# Fitting a helical minibinder to a Riemerella DUF4469 domain

A surface of strands and loops that mixes aromatic rings with hydroxyl groups and charges poses a double problem. A binder has to shield the nonpolar parts from water without depriving the neighboring polar groups of partners. Here the surface belonged to a DUF4469 domain-containing protein from Riemerella, and the binder was a helical minibinder of 77 residues.

Target sequence: MSVFSITDKATGKADGTLTKGKNAEIKGTYIKIDGDNPKNGIVFKNLDNQNEVKLAKDSIVINEPSRVLILVPSDLEAGNYELSITTQSSKGSILLKEPRTETLNTPITIV

Starting binder: SYKKKLKKILRKIMKKFKKKVAKLKKKAKKKGMTTKKLEKMGADVVDLAENDGMSPAEAEDYMNEVVAKFKQEIAAQ

The two are predicted to dock like this:
């Protein structure tokens, strides 16, 4: 599992700036959000106050092994975030017994 | 026959990728970096293209983006 990049679909920028209420595309390998564990999902952690916002399932618009398209919540507080993906996805069709988490190295700025 | 054609295309793409990675190995080593993660990502992209519906064009684009990002990481070190 590797998270390669994130692109703001409103601006085309891949520098970690994301626009509220618009789409963002995450590229990687084996990043499909899959499995029954409640930890699976995408989490925005606000770096100023440590609050975490887990993305609603309905805001995951495309969910493929190499590509995840999300809707950035329009009510997400602007600021600096750490984005992480937790999934039971693995190579092939085998789900992991325990989920794994990959944190995006690119700092996230919500605007 | 489709599967055989797909494997030939992906083999060519992987060969190009390996050449690009080989050129970066010396630069990466000088900066205390390794290409192991880059090589693994390339292999994983080929696997996704063979088994999970990624097109050969998408696979090539992914590999080029990964190489470009790694070049930027070397330059920033």
């Amino acid at each position: 599992m590797s998270v390669f990049s994130i692109t703001d679909k409103a601006t085309g920028k891949a520098d970690g700036t994301l626009t509220k209420g618009k789409n963002a595309e995450i590229k990687g390998t084996y990043i499909k959000i899959d499995g029954d564990n409640p930890k699976n999902g995408i989490v925005f952690k606000n770096l100023d106050n440590q609050n975490e916002v887990k993305l609603a399932k309905d805001s995951i618009v495309i969910n493929e092994p190499s590509r995840v398209l999300i809707l950035v919540p329009s009510d997400l507080e602007a600021g600096n975030y750490e984005l992480s993906i937790t999934t039971q996805s693995s190579k092939g069709s085998i789900l992991l017994k325990e989920p794994r988490t990959e944190t995006l190295n690119t700092p996230i700025t919500i605007v | 026959s489709y599967k055989k054609k797909l494997k030939k295309i992906l083999r060519k793409i992987m060969k190009k990728f390996k050449k690009k990675v080989a050129k970066l190995k010396k630069k990466a080593k000088k900066k205390g970096m390794t290409t192991k993660k880059l090589e693994k990502m390339g292999a994983d992209v080929v696997d996704l293209a063979e088994n999970d519906g990624m097109s050969p064009a998408e696979a090539e684009d992914y590999m080029n983006e990964v190489v470009a990002k790694f070049k930027q990481e070397i330059a920033a070190q």

All structures and binding outcomes were predictions from modeled complexes, not measurements. Each design was made from, and compared with, the best one so far, called the reference. The first reference was the starting binder, whose position on the target was uncertain.

## Asp47→Asn/Glu58→Ala/Lys69→Thr

With the starting binder as the baseline, Asp47→Asn/Glu58→Ala/Lys69→Thr lowered predicted affinity. The mutations removed a charge from helix 2 and both an acid and a base from helix 3. Neither binder could be placed reliably, so contacts offered no explanation.

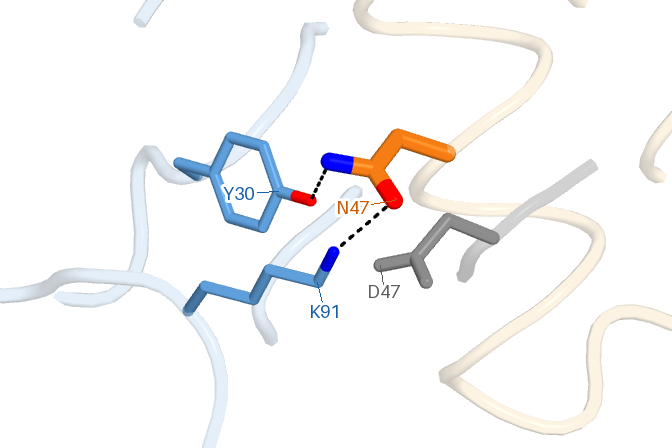
Binder Asp47→Asn is shown near target Tyr30 and Lys91, with the old side chain gray, the new one orange and target residues blue. Only one of the repeated predictions is pictured each time, with dashes for its possible hydrogen bonds; the description keeps to bonds found in a majority of the models.

## Thr34→Ser

The binder was modified through Thr34→Ser, and its predicted affinity rose. The complex now took on a defined arrangement, although Ser34, in a binder loop, made no lasting contact with the target. Losing a methyl group may have eased the loop's geometry, an indirect effect at most. This design became the reference, with helices 2 and 3 facing the target.

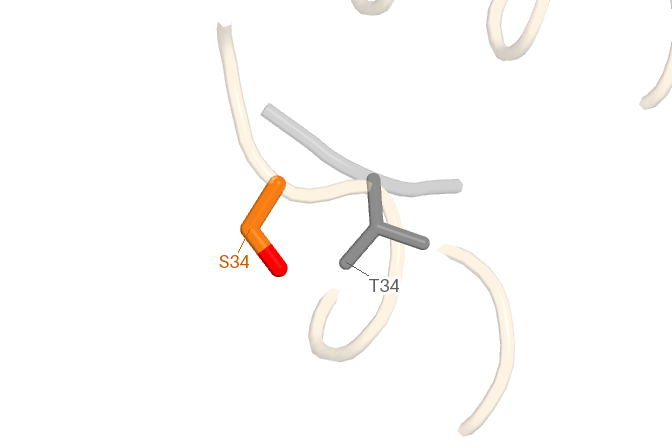
Thr34→Ser is shown with the old binder laid onto the new pose and no target residue near enough to draw.

## Val45→His/Asp52→His

The Val45→His/Asp52→His variant was predicted to bind far less strongly. In helix 2, Val45 had rested against target Phe4. Asp52, in the following loop, had touched target Pro65 and hydrogen-bonded to Ser66, including its backbone, despite lying near the like charge of Glu64. The variant had no dependable placement. A polar ring may have crowded Phe4, or the loop may have lost its hydrogen bonds.

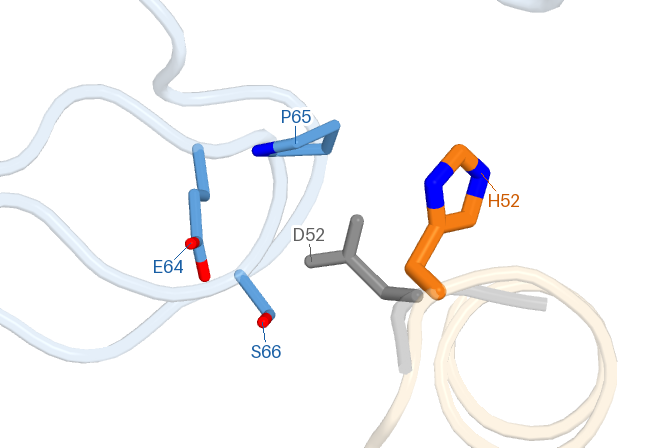
Binder Asp52→His is shown beside target Glu64, Pro65 and Ser66.

## Asp44→Val/Glu58→Gln/Lys69→Val

Next came Asp44→Val/Glu58→Gln/Lys69→Val, modeled as a much looser binder than the reference. Asp44 had lain against target Thr29 and Tyr30, Glu58 had formed a salt bridge with target Arg67, and Lys69 had leaned on target Phe4. The modeled arrangement became uncertain. Glutamine cannot form a salt bridge, and valine is both short and a poor helix former, so any of the mutations could have contributed.

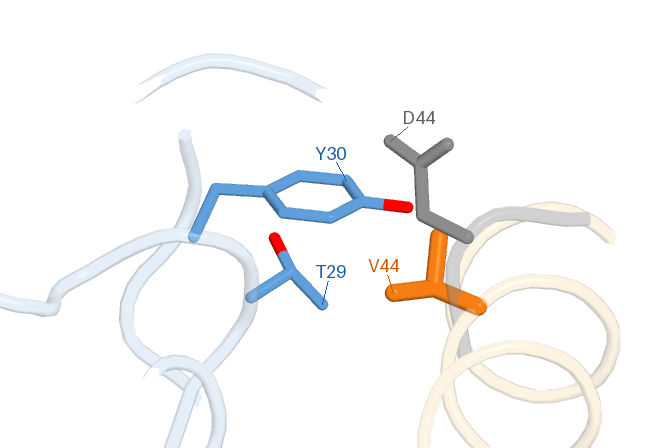
Binder Asp44→Val is shown beside target Thr29 and Tyr30.

## Asp44→Leu/Asp52→Trp/Glu65→Trp

The Asp44→Leu/Asp52→Trp/Glu65→Trp variant was expected to bind much less tightly. Besides replacing both aspartates, it removed Glu65 of helix 3, which had hydrogen-bonded to target Ser5 and lain along Lys27 in a salt bridge. No clear binding geometry remained. The larger, greasier side chains probably could not stand in for carboxylates among polar partners.

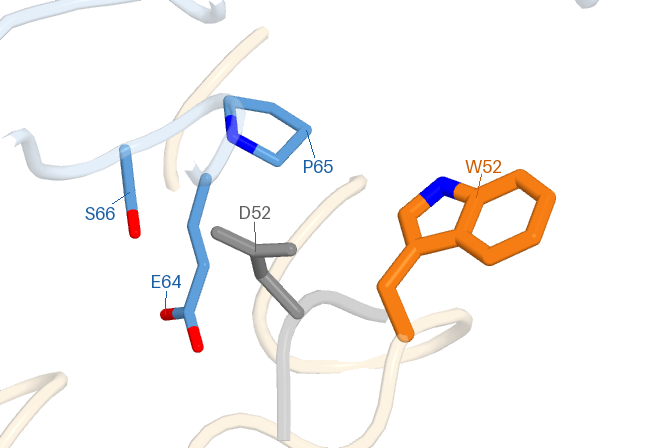
Binder Asp52→Trp is shown near target Glu64, Pro65 and Ser66, with the variant laid onto the earlier pose.

## Leu48→Asp/Asp61→Gln/Glu73→Thr

When Leu48→Asp/Asp61→Gln/Glu73→Thr was applied, predicted binding went down sharply, and the binder's position became unreliable. Leu48 of helix 2 had nestled among target Thr29, Tyr30, Pro65 and Ser66, whereas Asp61 had no persistent contact and Glu73 only grazed target Asn105. The cost of burying a charge in place of leucine was the likeliest cause, though it was not tested alone.

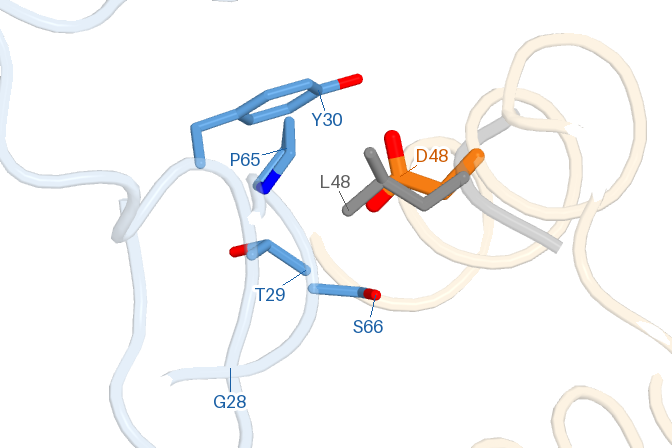
Binder Leu48→Asp is shown among target Gly28, Thr29, Tyr30, Pro65 and Ser66, with the variant laid onto the earlier pose.

## Asp47→Glu/Asp52→Glu

Relative to the reference, Asp47→Glu/Asp52→Glu reduced computed affinity. Asp47 had hydrogen-bonded to target Tyr30, and Asp52 to target Ser66. Both charges were kept, yet the variant could not be placed with confidence. Hydrogen bonds are sensitive to distance and angle, and an extra methylene may have carried either carboxylate past its partner.

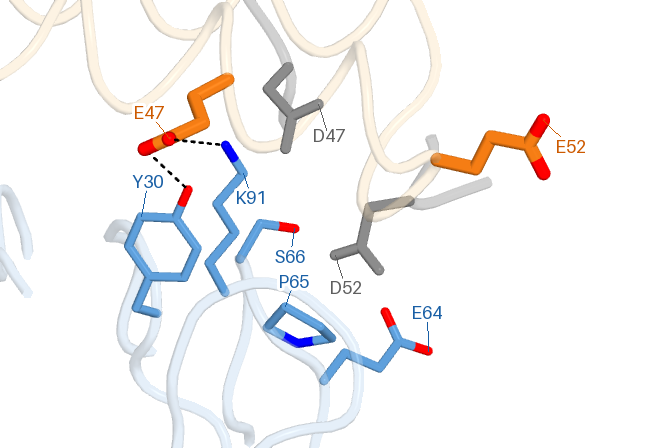
Binder Asp47→Glu and Asp52→Glu are shown with target Tyr30, Glu64, Pro65, Ser66 and Lys91.

## Leu48→Met

With Leu48→Met, the binder's predicted affinity held about steady. Methionine touched the same target residues as leucine, Thr29, Tyr30, Pro65 and Ser66, while binder Val45 lost contact with target Phe4. The niche apparently accepted another nonpolar side chain of similar size without rewarding it, and Leu48 was kept.

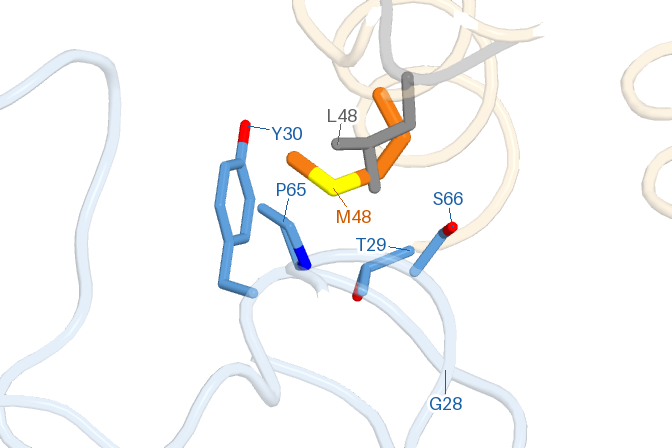
Binder Leu48→Met is shown among target Gly28, Thr29, Tyr30, Pro65 and Ser66.

## Val66→Met/Glu73→Met

The Val66→Met/Glu73→Met variant probably bound more strongly, according to the model. In helix 3, Met66 lay against target Phe4 as valine had, while Met73 gave up the glutamate's glancing contact with target Asn105. Binder Tyr62 also gained contact with target Lys27. Flexible methionine may have fitted the aromatic ring better, and it favors a helix more than valine does, but the two mutations were not separated. Both entered the new reference.

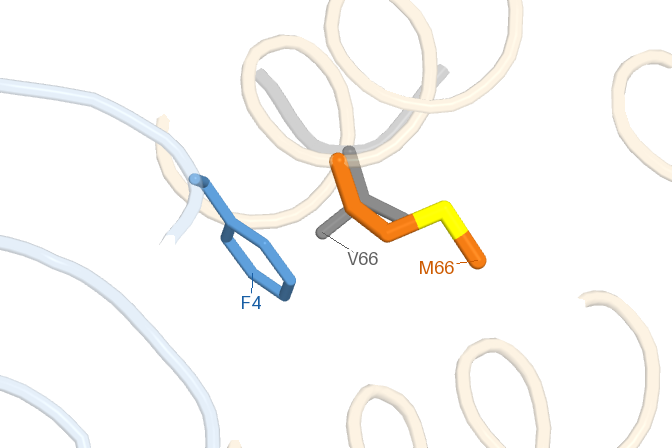
Binder Val66→Met is shown beside target Phe4.

## Lys5→Leu/Asp44→Glu/Tyr62→Leu

The combination Lys5→Leu/Asp44→Glu/Tyr62→Leu gave a far tighter predicted binder. Glu44 kept the aspartate's contacts with target Thr29 and Tyr30 and added hydrogen bonds to Thr29 and the backbone of Met1. Leu62 still met target Phe4, Gly28 and Ser66, but lacked the tyrosine's contact with Lys27 and its hydrogen bond to the Gly28 backbone. Position 5, in helix 1, had no lasting target contact before or after.

The surrounding contacts shifted too. Binder Asp61 formed a salt bridge with target Lys27, Glu65 reached Phe4, and Asp47 met Lys91. Binder Leu48 left target Ser66, while Asp52 lost its bond to that residue's backbone but escaped the like charge of Glu64. A longer acid and a smaller hydrophobe plausibly let the helices settle better, though no mutation could be credited alone. This design became the reference.

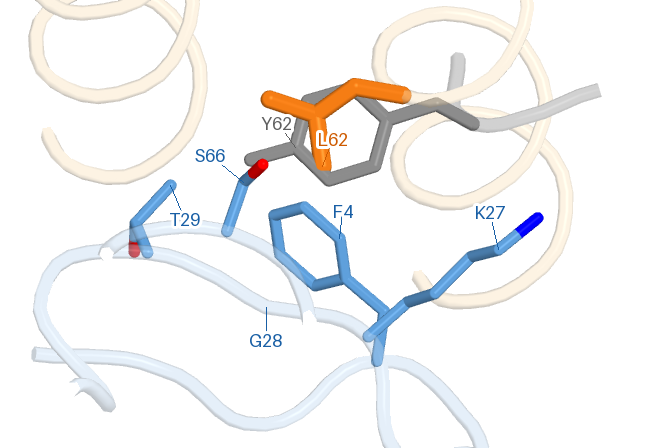
Binder Tyr62→Leu is shown with target Phe4, Lys27, Gly28, Thr29 and Ser66.

## Val45→Thr

Taken alone, Val45→Thr was expected to bind about as tightly as the reference. Where valine had sat against target Phe4, the similarly shaped but more polar threonine only brushed Phe4 and Thr29. Binder Leu48 regained target Ser66, and Glu65 lost its salt bridge with target Lys27. Neither close contact at position 45 nor that bridge seemed essential. Val45 was retained.

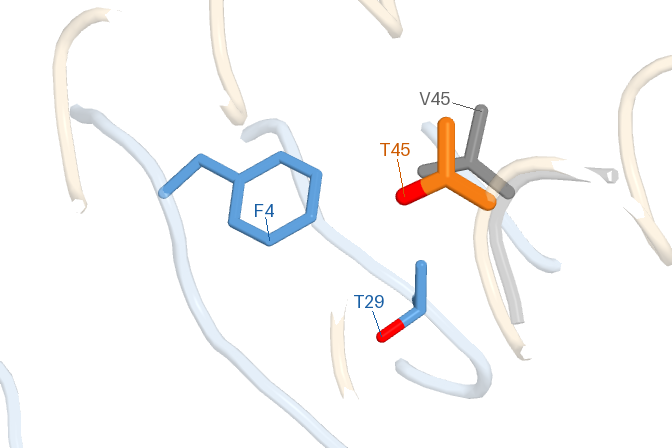
Binder Val45→Thr is shown beside target Phe4 and Thr29.

## Lys3→Tyr/Met41→Ala/Leu48→Met

Once Lys3→Tyr/Met41→Ala/Leu48→Met was introduced, modeled binding dropped steeply. Position 3 in helix 1 stayed clear of the target, Ala41 in helix 2 still touched target Phe4, and Met48 added target Ser66 to the leucine's contacts. Alanine offers less nonpolar surface than methionine, but the contacts did not explain so large a loss.

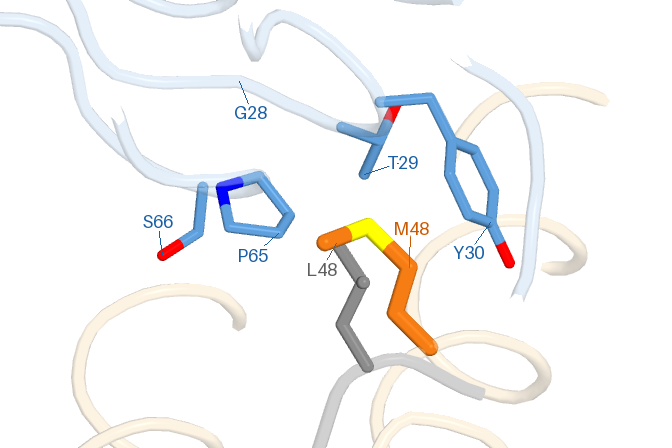
Binder Leu48→Met is shown with target Gly28, Thr29, Tyr30, Pro65 and Ser66.

## Glu44→Phe/Asp47→Ser/Lys69→Asn

Against the reference, Glu44→Phe/Asp47→Ser/Lys69→Asn greatly lowered predicted affinity, leaving no trustworthy arrangement. Phenylalanine could not reproduce the hydrogen bonds of Glu44 to target Met1 and Thr29. Serine lacked the charge and reach of Asp47 near target Tyr30 and Lys91, and asparagine lacked the long hydrocarbon stem that Lys69 offered target Phe4. These losses may have compounded one another.

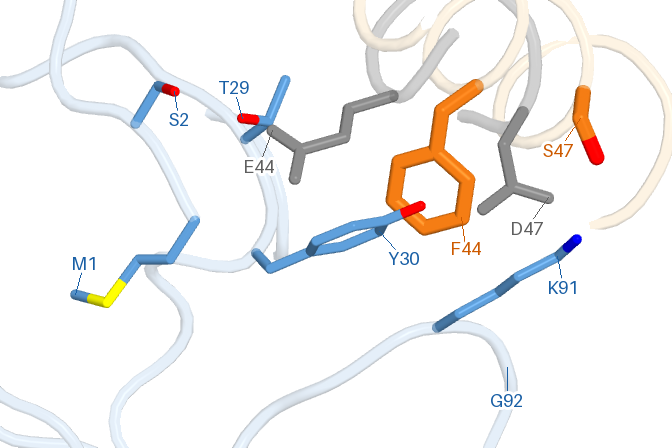
Binder Glu44→Phe and Asp47→Ser are shown near target Met1, Ser2, Thr29, Tyr30, Lys91 and Gly92, with the variant laid onto the earlier pose.

## Val45→Thr/Leu48→Met

The binder was altered by Val45→Thr/Leu48→Met, and its computed affinity fell. Thr45 again only skimmed target Phe4 and Thr29, and Met48 reached Ser66. Binder Glu44 gained contact with target Met1 and a hydrogen bond to Ser2, but Asp52 left target Pro65. Each mutation had been neutral alone, although Leu48→Met was tested on an earlier reference. Either methionine suited the rearranged interface less well, or the two changes, a helical turn apart, interfered.

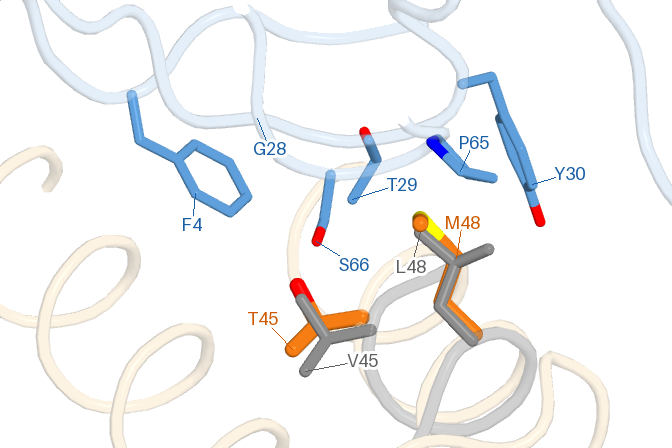
Binder Val45→Thr and Leu48→Met are shown with target Phe4, Gly28, Thr29, Tyr30, Pro65 and Ser66.

## Leu48→Met/Lys69→Asp

The Leu48→Met/Lys69→Asp variant was predicted to bind less strongly. Met48 again extended to target Ser66, and Asp69 still touched target Phe4. Binder Lys40 gained a hydrogen bond to the target's Met1 backbone and a salt bridge with Glu102, and Glu44 also met Met1. However, Asp52 lost target Pro65, and Glu65 lost its bridge to Lys27. Methionine may have displaced the binder's loop, or a short acid may have been a poor neighbor for the aromatic ring.

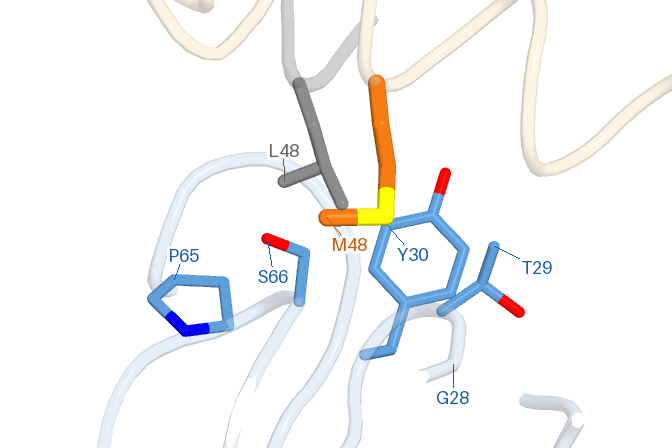
Binder Leu48→Met is shown near target Gly28, Thr29, Tyr30, Pro65 and Ser66.

## Met41→Ala/Val45→Thr

The pair Met41→Ala/Val45→Thr yielded a predicted binder about as tight as the reference, which it did not replace. Ala41 kept contact with target Phe4, and Thr45 lightly touched Phe4 and Thr29. Binder Lys69 gained a hydrogen bond to the target's Val3 backbone, while the bridge from Glu65 to target Lys27 disappeared. This tolerance suggested that Met41→Ala alone had not caused the steep loss seen with Lys3→Tyr and Leu48→Met.

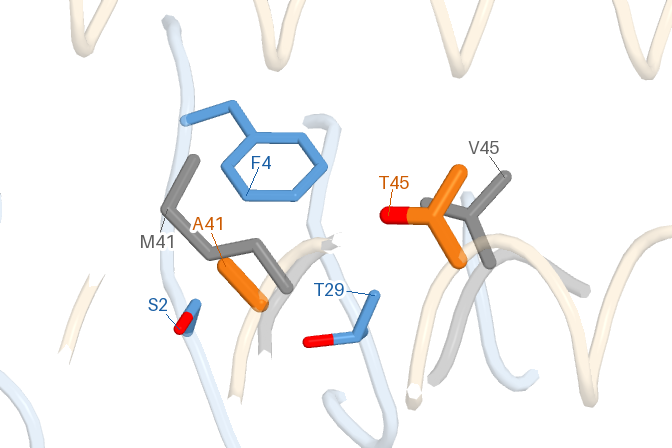
Binder Met41→Ala and Val45→Thr are shown with target Ser2, Phe4 and Thr29.

## Lys37→Arg/Asp47→Phe/Leu62→Ala

The Lys37→Arg/Asp47→Phe/Leu62→Ala variant was expected to bind far less tightly, and its placement was uncertain. Lys37 of helix 2 had made only marginal contact with target Glu102, so the other mutations were likelier causes. Phe47 could not hydrogen-bond to target Tyr30, and Ala62 was probably too small to fill the space bounded by target Phe4, Gly28 and Ser66.

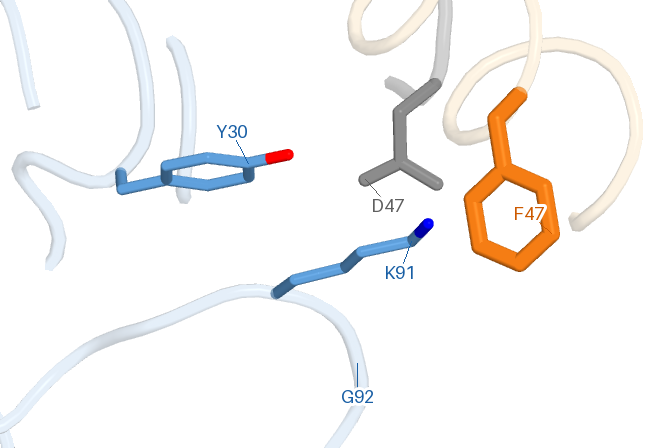
Binder Asp47→Phe is shown near target Tyr30, Lys91 and Gly92, with the variant laid onto the earlier pose.

## The resulting binder

The best design carried Lys5→Leu/Thr34→Ser/Asp44→Glu/Tyr62→Leu/Val66→Met/Glu73→Met. It was predicted to bind far better than the starting binder, with a confidently modeled interface.

Final binder: SYKKLLKKILRKIMKKFKKKVAKLKKKAKKKGMSTKKLEKMGAEVVDLAENDGMSPAEAEDLMNEMVAKFKQMIAAQ

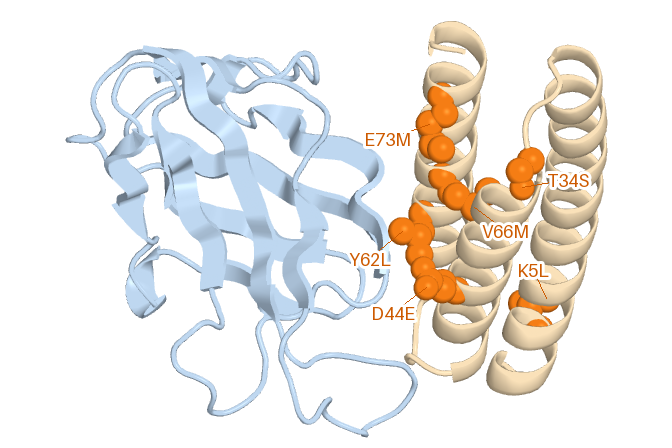
The whole final complex is shown with the target pale blue, the binder pale orange and side chains that differ from the start as orange spheres.

## What the target favored

The predictions favored a nonpolar cover for target Phe4, supplied by binder Met41, Val45, Leu62 and Met66 together with the stems of Glu65 and Lys69. Positions 41 and 45 tolerated alanine and threonine. Position 48 was best served by leucine against target Thr29, Tyr30 and Pro65, since methionine gained nothing alone and accompanied losses in every combination.

Around this core, the models favored acids of the appropriate length: Glu44 toward target Met1 and Thr29, Asp47 toward Tyr30 and Lys91, Asp52 beside Pro65, and Asp61 and Glu65 near Lys27, with Glu65 also bonding to Ser5. Away from the target, Ser34 was worth keeping.

The changes to avoid, inferred from combined mutations, were hydrophobic or aromatic replacements for the acids at 44, 47, 52 and 65, a charge at 48, histidine at 45, alanine at 62 and a shorter side chain at 69.